Client: The target is the ribosomal silencing factor RsfS: MSELGSDNFQVEPSEHPVLDTHTAVRSEESRAMALRVAEVISDTPASDTLVIDIQDLSSVADYFVICSGDNDRQVRAISRELLDRFEEAGLRPRRQEGDPSSGWMVMDYGDVIVHIFNTRQREFYRLEELWAEAPTLLAIQ

The starting minibinder is: MSRRRRRRERRRRRLRRLYMRAIARLLRLIGRLPEPGEEAEDPEAEARLRREIAEARREVREIAAQR

Folding the sequences together gives this model.
Amino acid sequence: MSELGSDNFQVEPSEHPVLDTHTAVRSEESRAMALRVAEVISDTPASDTLVIDIQDLSSVADYFVICSGDNDRQVRAISRELLDRFEEAGLRPRRQEGDPSSGWMVMDYGDVIVHIFNTRQREFYRLEELWAEAPTLLAIQ
Amino acid sequence: MSRRRRRRERRRRRLRRLYMRAIARLLRLIGRLPEPGEEAEDPEAEARLRREIAEARREVREIAAQR
């Protein structure tokens, strides 16, 4: 039971005695963040965008957001748009790795991690296969 | 408990740092490969590099799978 939850239809009841308020707030905030990332990405040429809820399967983060660009130039455009939009809101990734010339960028926004691949690196890494059993919150072609 | 919650939070941050470091290593190894369509100067060295890349990829996935 969560008296601080927003809506019970989005949280499946469990046999656990009481939802941890700290965890519920973090999860709600990270969910909103992941959806905001996906919204920004939807305004770019990205394809095959997934928002995957990994919080029950991993301690690394609550959400992975994964998308593809056709080539390194599109990876650059997607990553630049994401970074610029969030910087305007006062948010910068805590860490980032990769660069567009490698065809793979990773941004650590805390409990949301964003992976931007070109199609070759997407096929090589196959990150979404690791999370086949996780709920997919959103899928955009 | 507050102490138990703080330990979980520290573990999350540590695992996330390890994940990002493993990604950085993987990307550096990938960056040593010849461009697509170009032949390697030393095919045996490339084969060793590709094995290192496979190991680094497994490490990234192992860290990500920590519950």
């Amino acid at each position: 039971m969560s008296e601080l939850g927003s809506d019970n239809f989005q949280v499946e009841p469990s046999e656990h005695p009481v939802l941890d308020t700290h965890t519920a707030v973090r999860s709600e905030e990270s969910r909103a963040m992941a959806l905001r990332v996906a919204e920004v990405i939807s305004d770019t040429p990205a394809s095959d965008t997934l928002v995957i809820d990994i919080q029950d399967l991993s301690s690394v983060a609550d959400y992975f957001v994964i998308c593809s660009g056709d080539n390194d130039r599109q990876v650059r455009a997607i990553s630049r748009e994401l970074l610029d939009r969030f910087e305007e809101a006062g948010l910068r990734p805590r860490r980032q790795e990769g660069d567009p010339s490698s065809g793979w960028m990773v941004m650590d926004y805390g409990d949301v991690i964003v992976h931007i691949f070109n199609t070759r690196q997407r096929e090589f890494y196959r990150l979404e296969e690791l999370w086949a059993e996780a709920p997919t919150l959103l899928a955009i072609q | 408990m507050s102490r138990r919650r703080r330990r979980r939070e520290r573990r999350r941050r540590r695992l996330r740092r390890l994940y990002m470091r493993a990604i950085a290593r993987l990307l550096r190894l990938i960056g040593r490969l010849p461009e697509p369509g170009e032949e390697a100067e030393d095919p045996e060295a490339e084969a060793r590099l590709r094995r290192e890349i496979a190991e680094a990829r497994r490490e990234v996935r192992e860290i990500a799978a920590q519950r």

Consultant: Every structure and binding outcome discussed here is a computed prediction, not a measurement.

Client: In the first round, does the binder attach better after R11->M + Y19->K + I23->L?

Consultant: All three sit in the binder's first helix. R11 hydrogen-bonds to target S59, Y19 rests against target V60, F64 and I113 and hydrogen-bonds to H115, and I23 meets target W104 and V106. The variant is predicted to attach far less well, with no reliable placement on the target. Putting a charged lysine into a greasy patch is a plausible cause, though no single change is isolated.

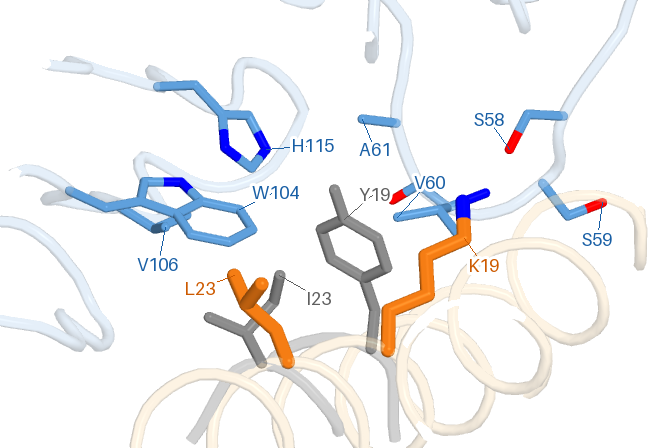
I23->L and Y19->K are overlaid on the starting pose near target V60, W104, V106 and H115, with old side chains gray, new ones orange and target residues blue. In every panel, a dashed line is a polar contact in that particular model; a bond that most other predictions lack is treated as absent in the text.

Client: Would R48->E + Q66->E + R67->Q disrupt binding?

Consultant: R48, in the binder's second helix, has no steady partner. In the tail, Q66 and R67 bond through their backbones to target S59, and R67 also touches target L57 and bonds to the backbone of D56. Yes, predicted binding is disrupted. The S59 and L57 contacts survive, but the D56 bond goes. That loss may matter, as may the added negative charge facing an acidic target.

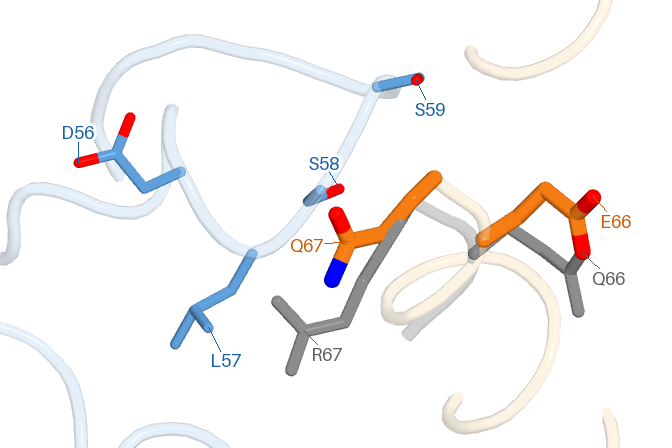
R67->Q and Q66->E are shown beside target D56, L57, S58 and S59.

Client: What happens to predicted affinity with Y19->L + I23->V + I30->M?

Consultant: Binder Y19 covers the patch around target F64 and H115, while binder I23 and I30 both touch target W104. Predicted affinity falls sharply. L19 only grazes target V60 and I113, V23 keeps target W104 but loses V106, and M30 shifts to target F124. The smaller side chains at 19 and 23 probably leave the interface underfilled.

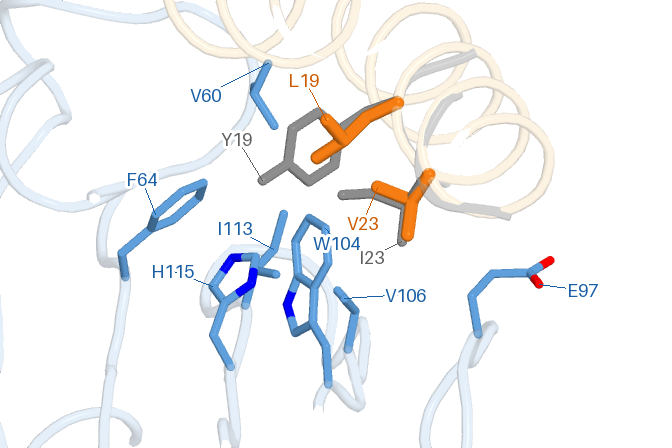
Y19->L and I23->V are shown with target V60, F64, W104, V106, I113 and H115.

Client: Does the binder attach better after A24->G?

Consultant: A24, in the first helix, lies against target E97. No, it is predicted to attach about as before. Glycine hardly reaches E97, which suggests the methyl group adds little. The starting design remains the current lead.

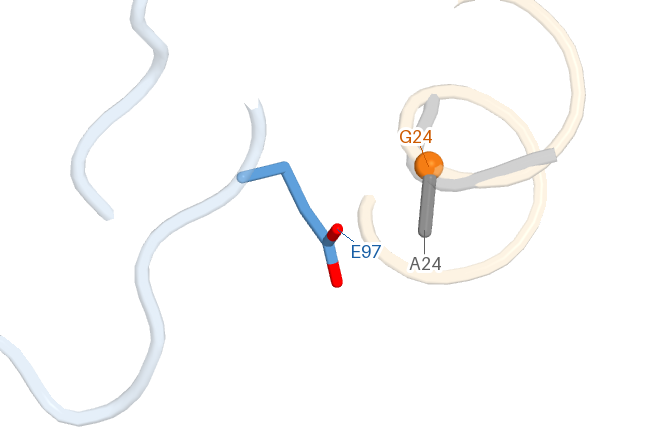
A24->G is shown next to target E97.

Client: Would A24->G + G31->A + R61->V disrupt binding?

Consultant: Binder A24 touches target E97, and binder G31 has no steady contact. R61, in the second helix, bonds to the backbones of target Y125 and R126 and leans on L130. No, predicted binding is enhanced, and this becomes the current lead. V61 keeps the L130 contact without the hydrogen bonds, G24 grazes E97, and A31 finds no partner, so the contacts don't explain the gain. Since A24->G alone is neutral, one or both of the others are probably involved.

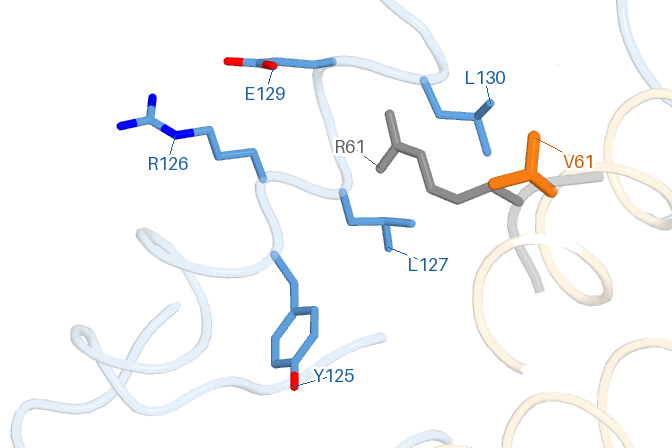
R61->V is shown near target Y125, R126 and L130.

Client: Describe the effect of M20->Q on predicted affinity.

Consultant: M20, in the first helix, lies across the target's strands at R95, Q96, E97, V106 and D108. Predicted affinity falls steeply, and no dependable bound arrangement emerges. Glutamine is similar in length but polar, so this spot seems to need methionine's nonpolar character.

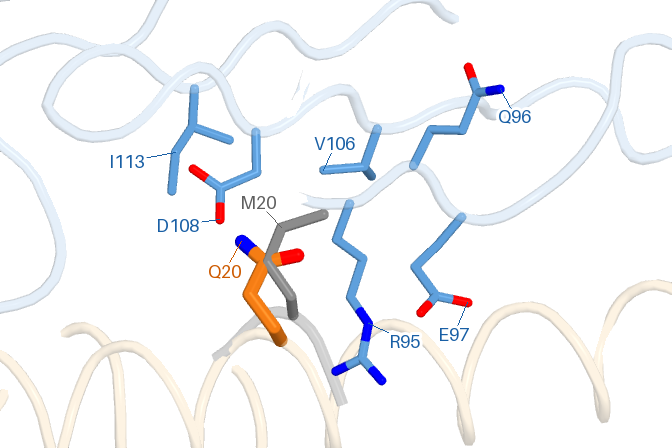
M20->Q is shown with target R95, Q96, E97, V106 and D108.

Client: Is attachment better after R11->S?

Consultant: Binder R11 hydrogen-bonds to target S59. No, modelled attachment is about the same. Serine makes no lasting contact, so that bond looks dispensable. The current lead keeps R11.

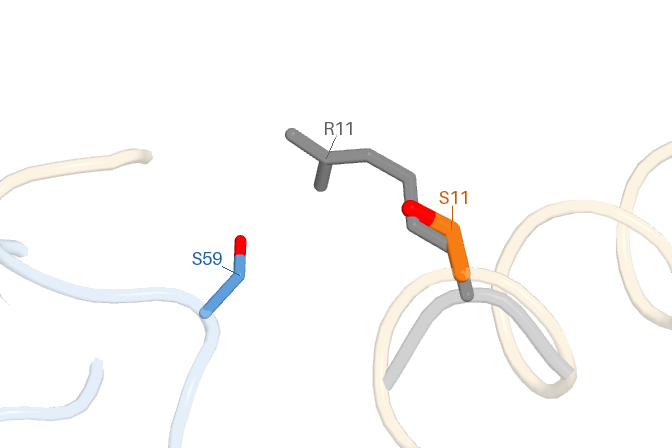
R11->S is shown beside target S59.

Client: Would R57->Y disrupt binding?

Consultant: R57, in the second helix, rests on target Y125 and bonds to its backbone. No, it enhances predicted binding and joins the current lead. Tyrosine gives up the hydrogen bond but touches target W104, Y125 and L127. An aromatic ring likely suits this largely nonpolar cluster better than a charged arginine does.

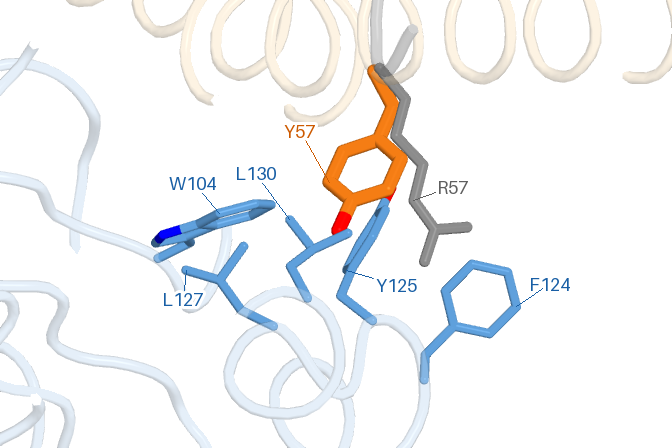
R57->Y is shown among target W104, F124, Y125, L127 and L130.

Client: How does predicted affinity respond to R17->S?

Consultant: R17, in the first helix, only brushes target R95 in the current lead. Predicted affinity holds steady, and the change is not kept. Serine has no stable contact, and separating the two positive charges apparently gains little.

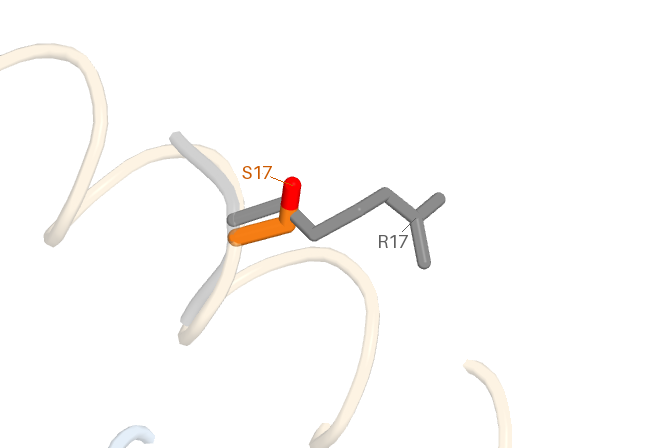
R17->S is shown with no target residue close enough to draw.

Client: Does the binder attach better with E35->R?

Consultant: E35, in the loop between the binder's helices, skims target S101. No, it is expected to attach much as before, so E35 stays. Arginine only skims target D72 and S101, probably too loosely for the charge reversal to count.

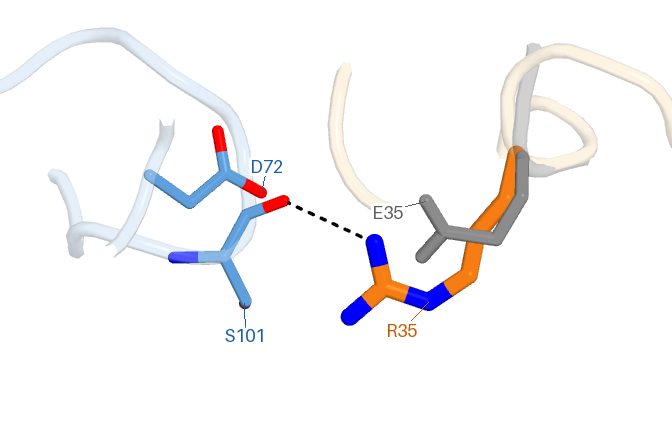
E35->R is shown near target D72 and S101.

Client: Would R17->F + L26->A + L27->E disrupt binding?

Consultant: Binder R17 brushes target R95. Farther along the first helix, both leucines touch target W104, and L27 also meets target E97 and G98. Yes, predicted binding is badly disrupted. F17 settles against R95, but A26 scarcely reaches W104, and E27 leaves it and bonds to target S102. Stripping nonpolar cover from the tryptophan is the likely cost, though this round can't apportion it.

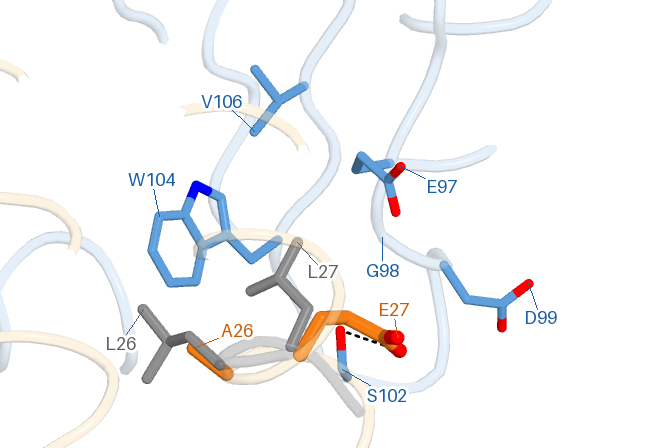
L27->E and L26->A are shown with target E97, G98, S102 and W104.

Client: What does R67->K do to predicted affinity?

Consultant: Binder R67 bonds to the backbone of target D56 and, through its own backbone, to target S59. Predicted affinity holds steady, and R67 stays. Lysine keeps the S59 bond and touches target L57, but loses D56. That suggests the earlier setback involving Q67 owes more to charge or its companion changes than to the missing bond.

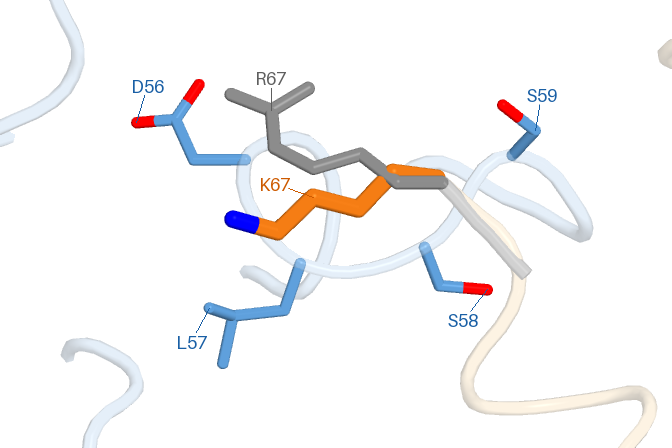
R67->K is shown beside target D56, L57, S58 and S59.

Client: Does R16->H make the binder attach better?

Consultant: R16, in the first helix, forms salt bridges with target D108 and D111, bonds to the backbones of V60 and G110, and touches I113. No, computed attachment is about as before, so R16 remains. Histidine loses the salt bridges but keeps both backbone bonds and hydrogen-bonds to D108. Hydrogen bonding may matter more here than charge.

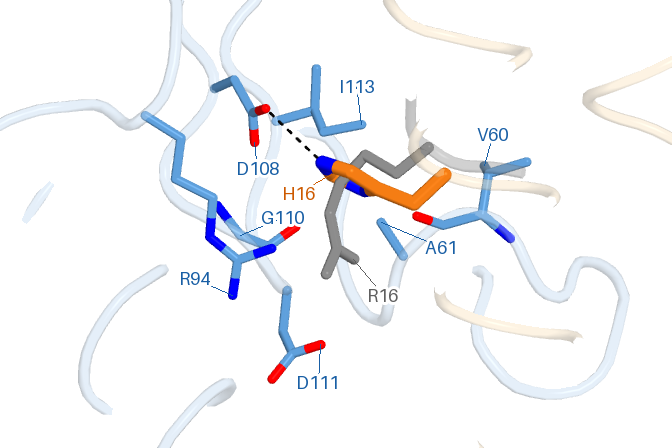
R16->H is shown with target V60, D108, G110, D111 and I113.

Client: Would R12->N + R13->N + A64->D disrupt binding?

Consultant: In the first helix, R12 forms salt bridges with target D62 and D111, while R13 has no steady partner. A64, in the second, touches target W131 and bonds through its backbone to target S58. Yes, predicted binding suffers. N12 loses the salt bridges, N13 grazes target R94, and D64 adds hydrogen bonds to S58 and W131 and touches target F64. The lost charge pairs, or a carboxylate tucked against aromatic rings, may outweigh those new bonds.

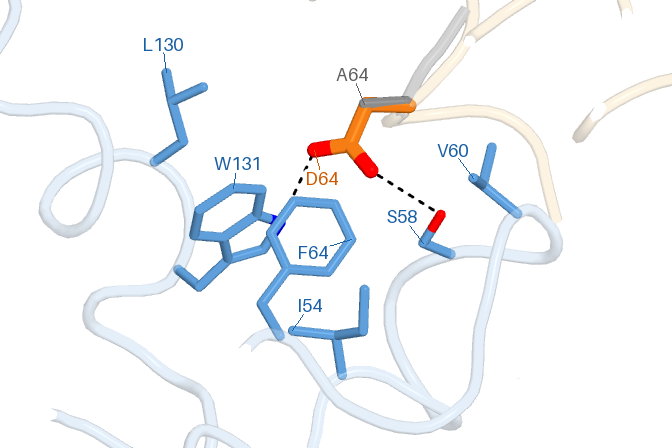
Binder A64->D is shown near target S58, F64 and W131.

Client: Describe how predicted affinity moves with Y19->Q + Y57->V + I63->W.

Consultant: Binder Y19 engages target V60, F64, I113 and H115, and binder Y57 meets target W104, Y125 and L127. I63, in the second helix, just reaches target V60. Predicted affinity falls a long way, leaving no trustworthy placement. Removing two interface rings is a likely reason, though the bulky tryptophan could also interfere.

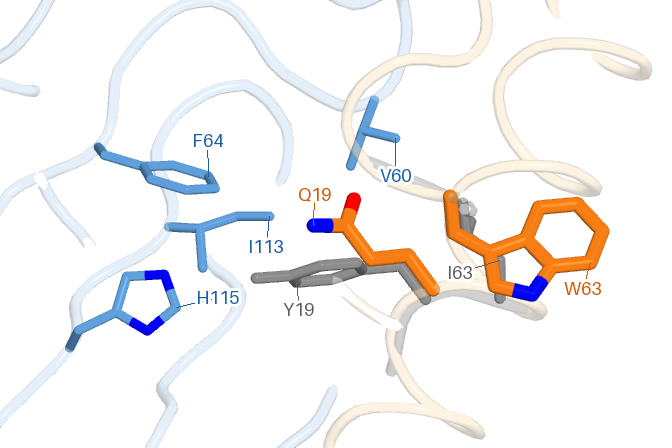
Y19->Q and I63->W are shown with target V60, F64, I113 and H115.

Client: Does the binder attach better after L15->W + I23->Y + R28->E?

Consultant: In the first helix, L15 grazes target S59 and V60, I23 sits on target E97 and V106, and R28 brushes E97. No, it is predicted to attach far less well. W15 still makes only glancing contact, and E28 has no steady partner. Y23 adds target W104 and H115, while binder Y19 loses its bond to H115. The larger ring may crowd Y19, though the other changes could contribute.

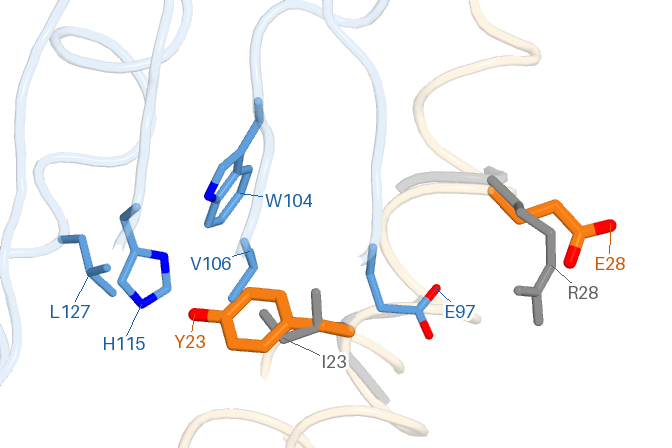
I23->Y and R28->E are shown near target E97, W104, V106 and H115.

Client: Which design comes out best overall?

Consultant: The current lead, carrying A24->G + G31->A + R57->Y + R61->V. It is predicted to bind better than the start, with a confidently modelled interface: MSRRRRRRERRRRRLRRLYMRAIGRLLRLIARLPEPGEEAEDPEAEARLRREIAEAYREVVEIAAQR

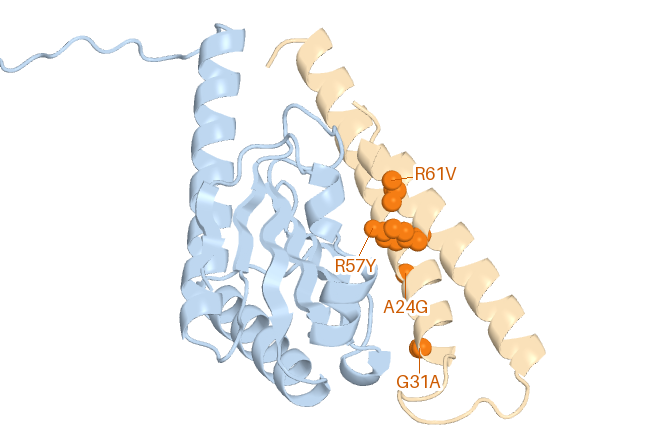
The whole final complex is shown with the target pale blue, the binder pale orange and the side chains that differ from the start as orange spheres.

Client: What does this target want from a binder?

Consultant: The predictions favor a largely nonpolar helix face across the target's strands. That means binder Y19 at target V60, F64, I113 and H115, binder M20 and I23 over target V106, and binder L26, L27 and I30 around target W104. The clearest evidence, from single changes, supports methionine over glutamine at binder position 20 and tyrosine over arginine at 57, where the ring joins target W104, Y125 and L127.

Around that core, the favored design pairs binder R12 with target D62 and D111, keeps binder A64 small beside target W131, and sets binder V61 on target L130, though these are varied only in combinations. Binder position 16 accepts arginine or histidine as a hydrogen-bond donor, 67 accepts arginine or lysine, and 11, 17 and 35 tolerate the single changes tried.

The predictions argue against shrinking the core side chains or making them more polar, and against combinations that add bulk at 23 or acidic residues at the interface. Extra hydrogen bonds alone are no sign of a better design.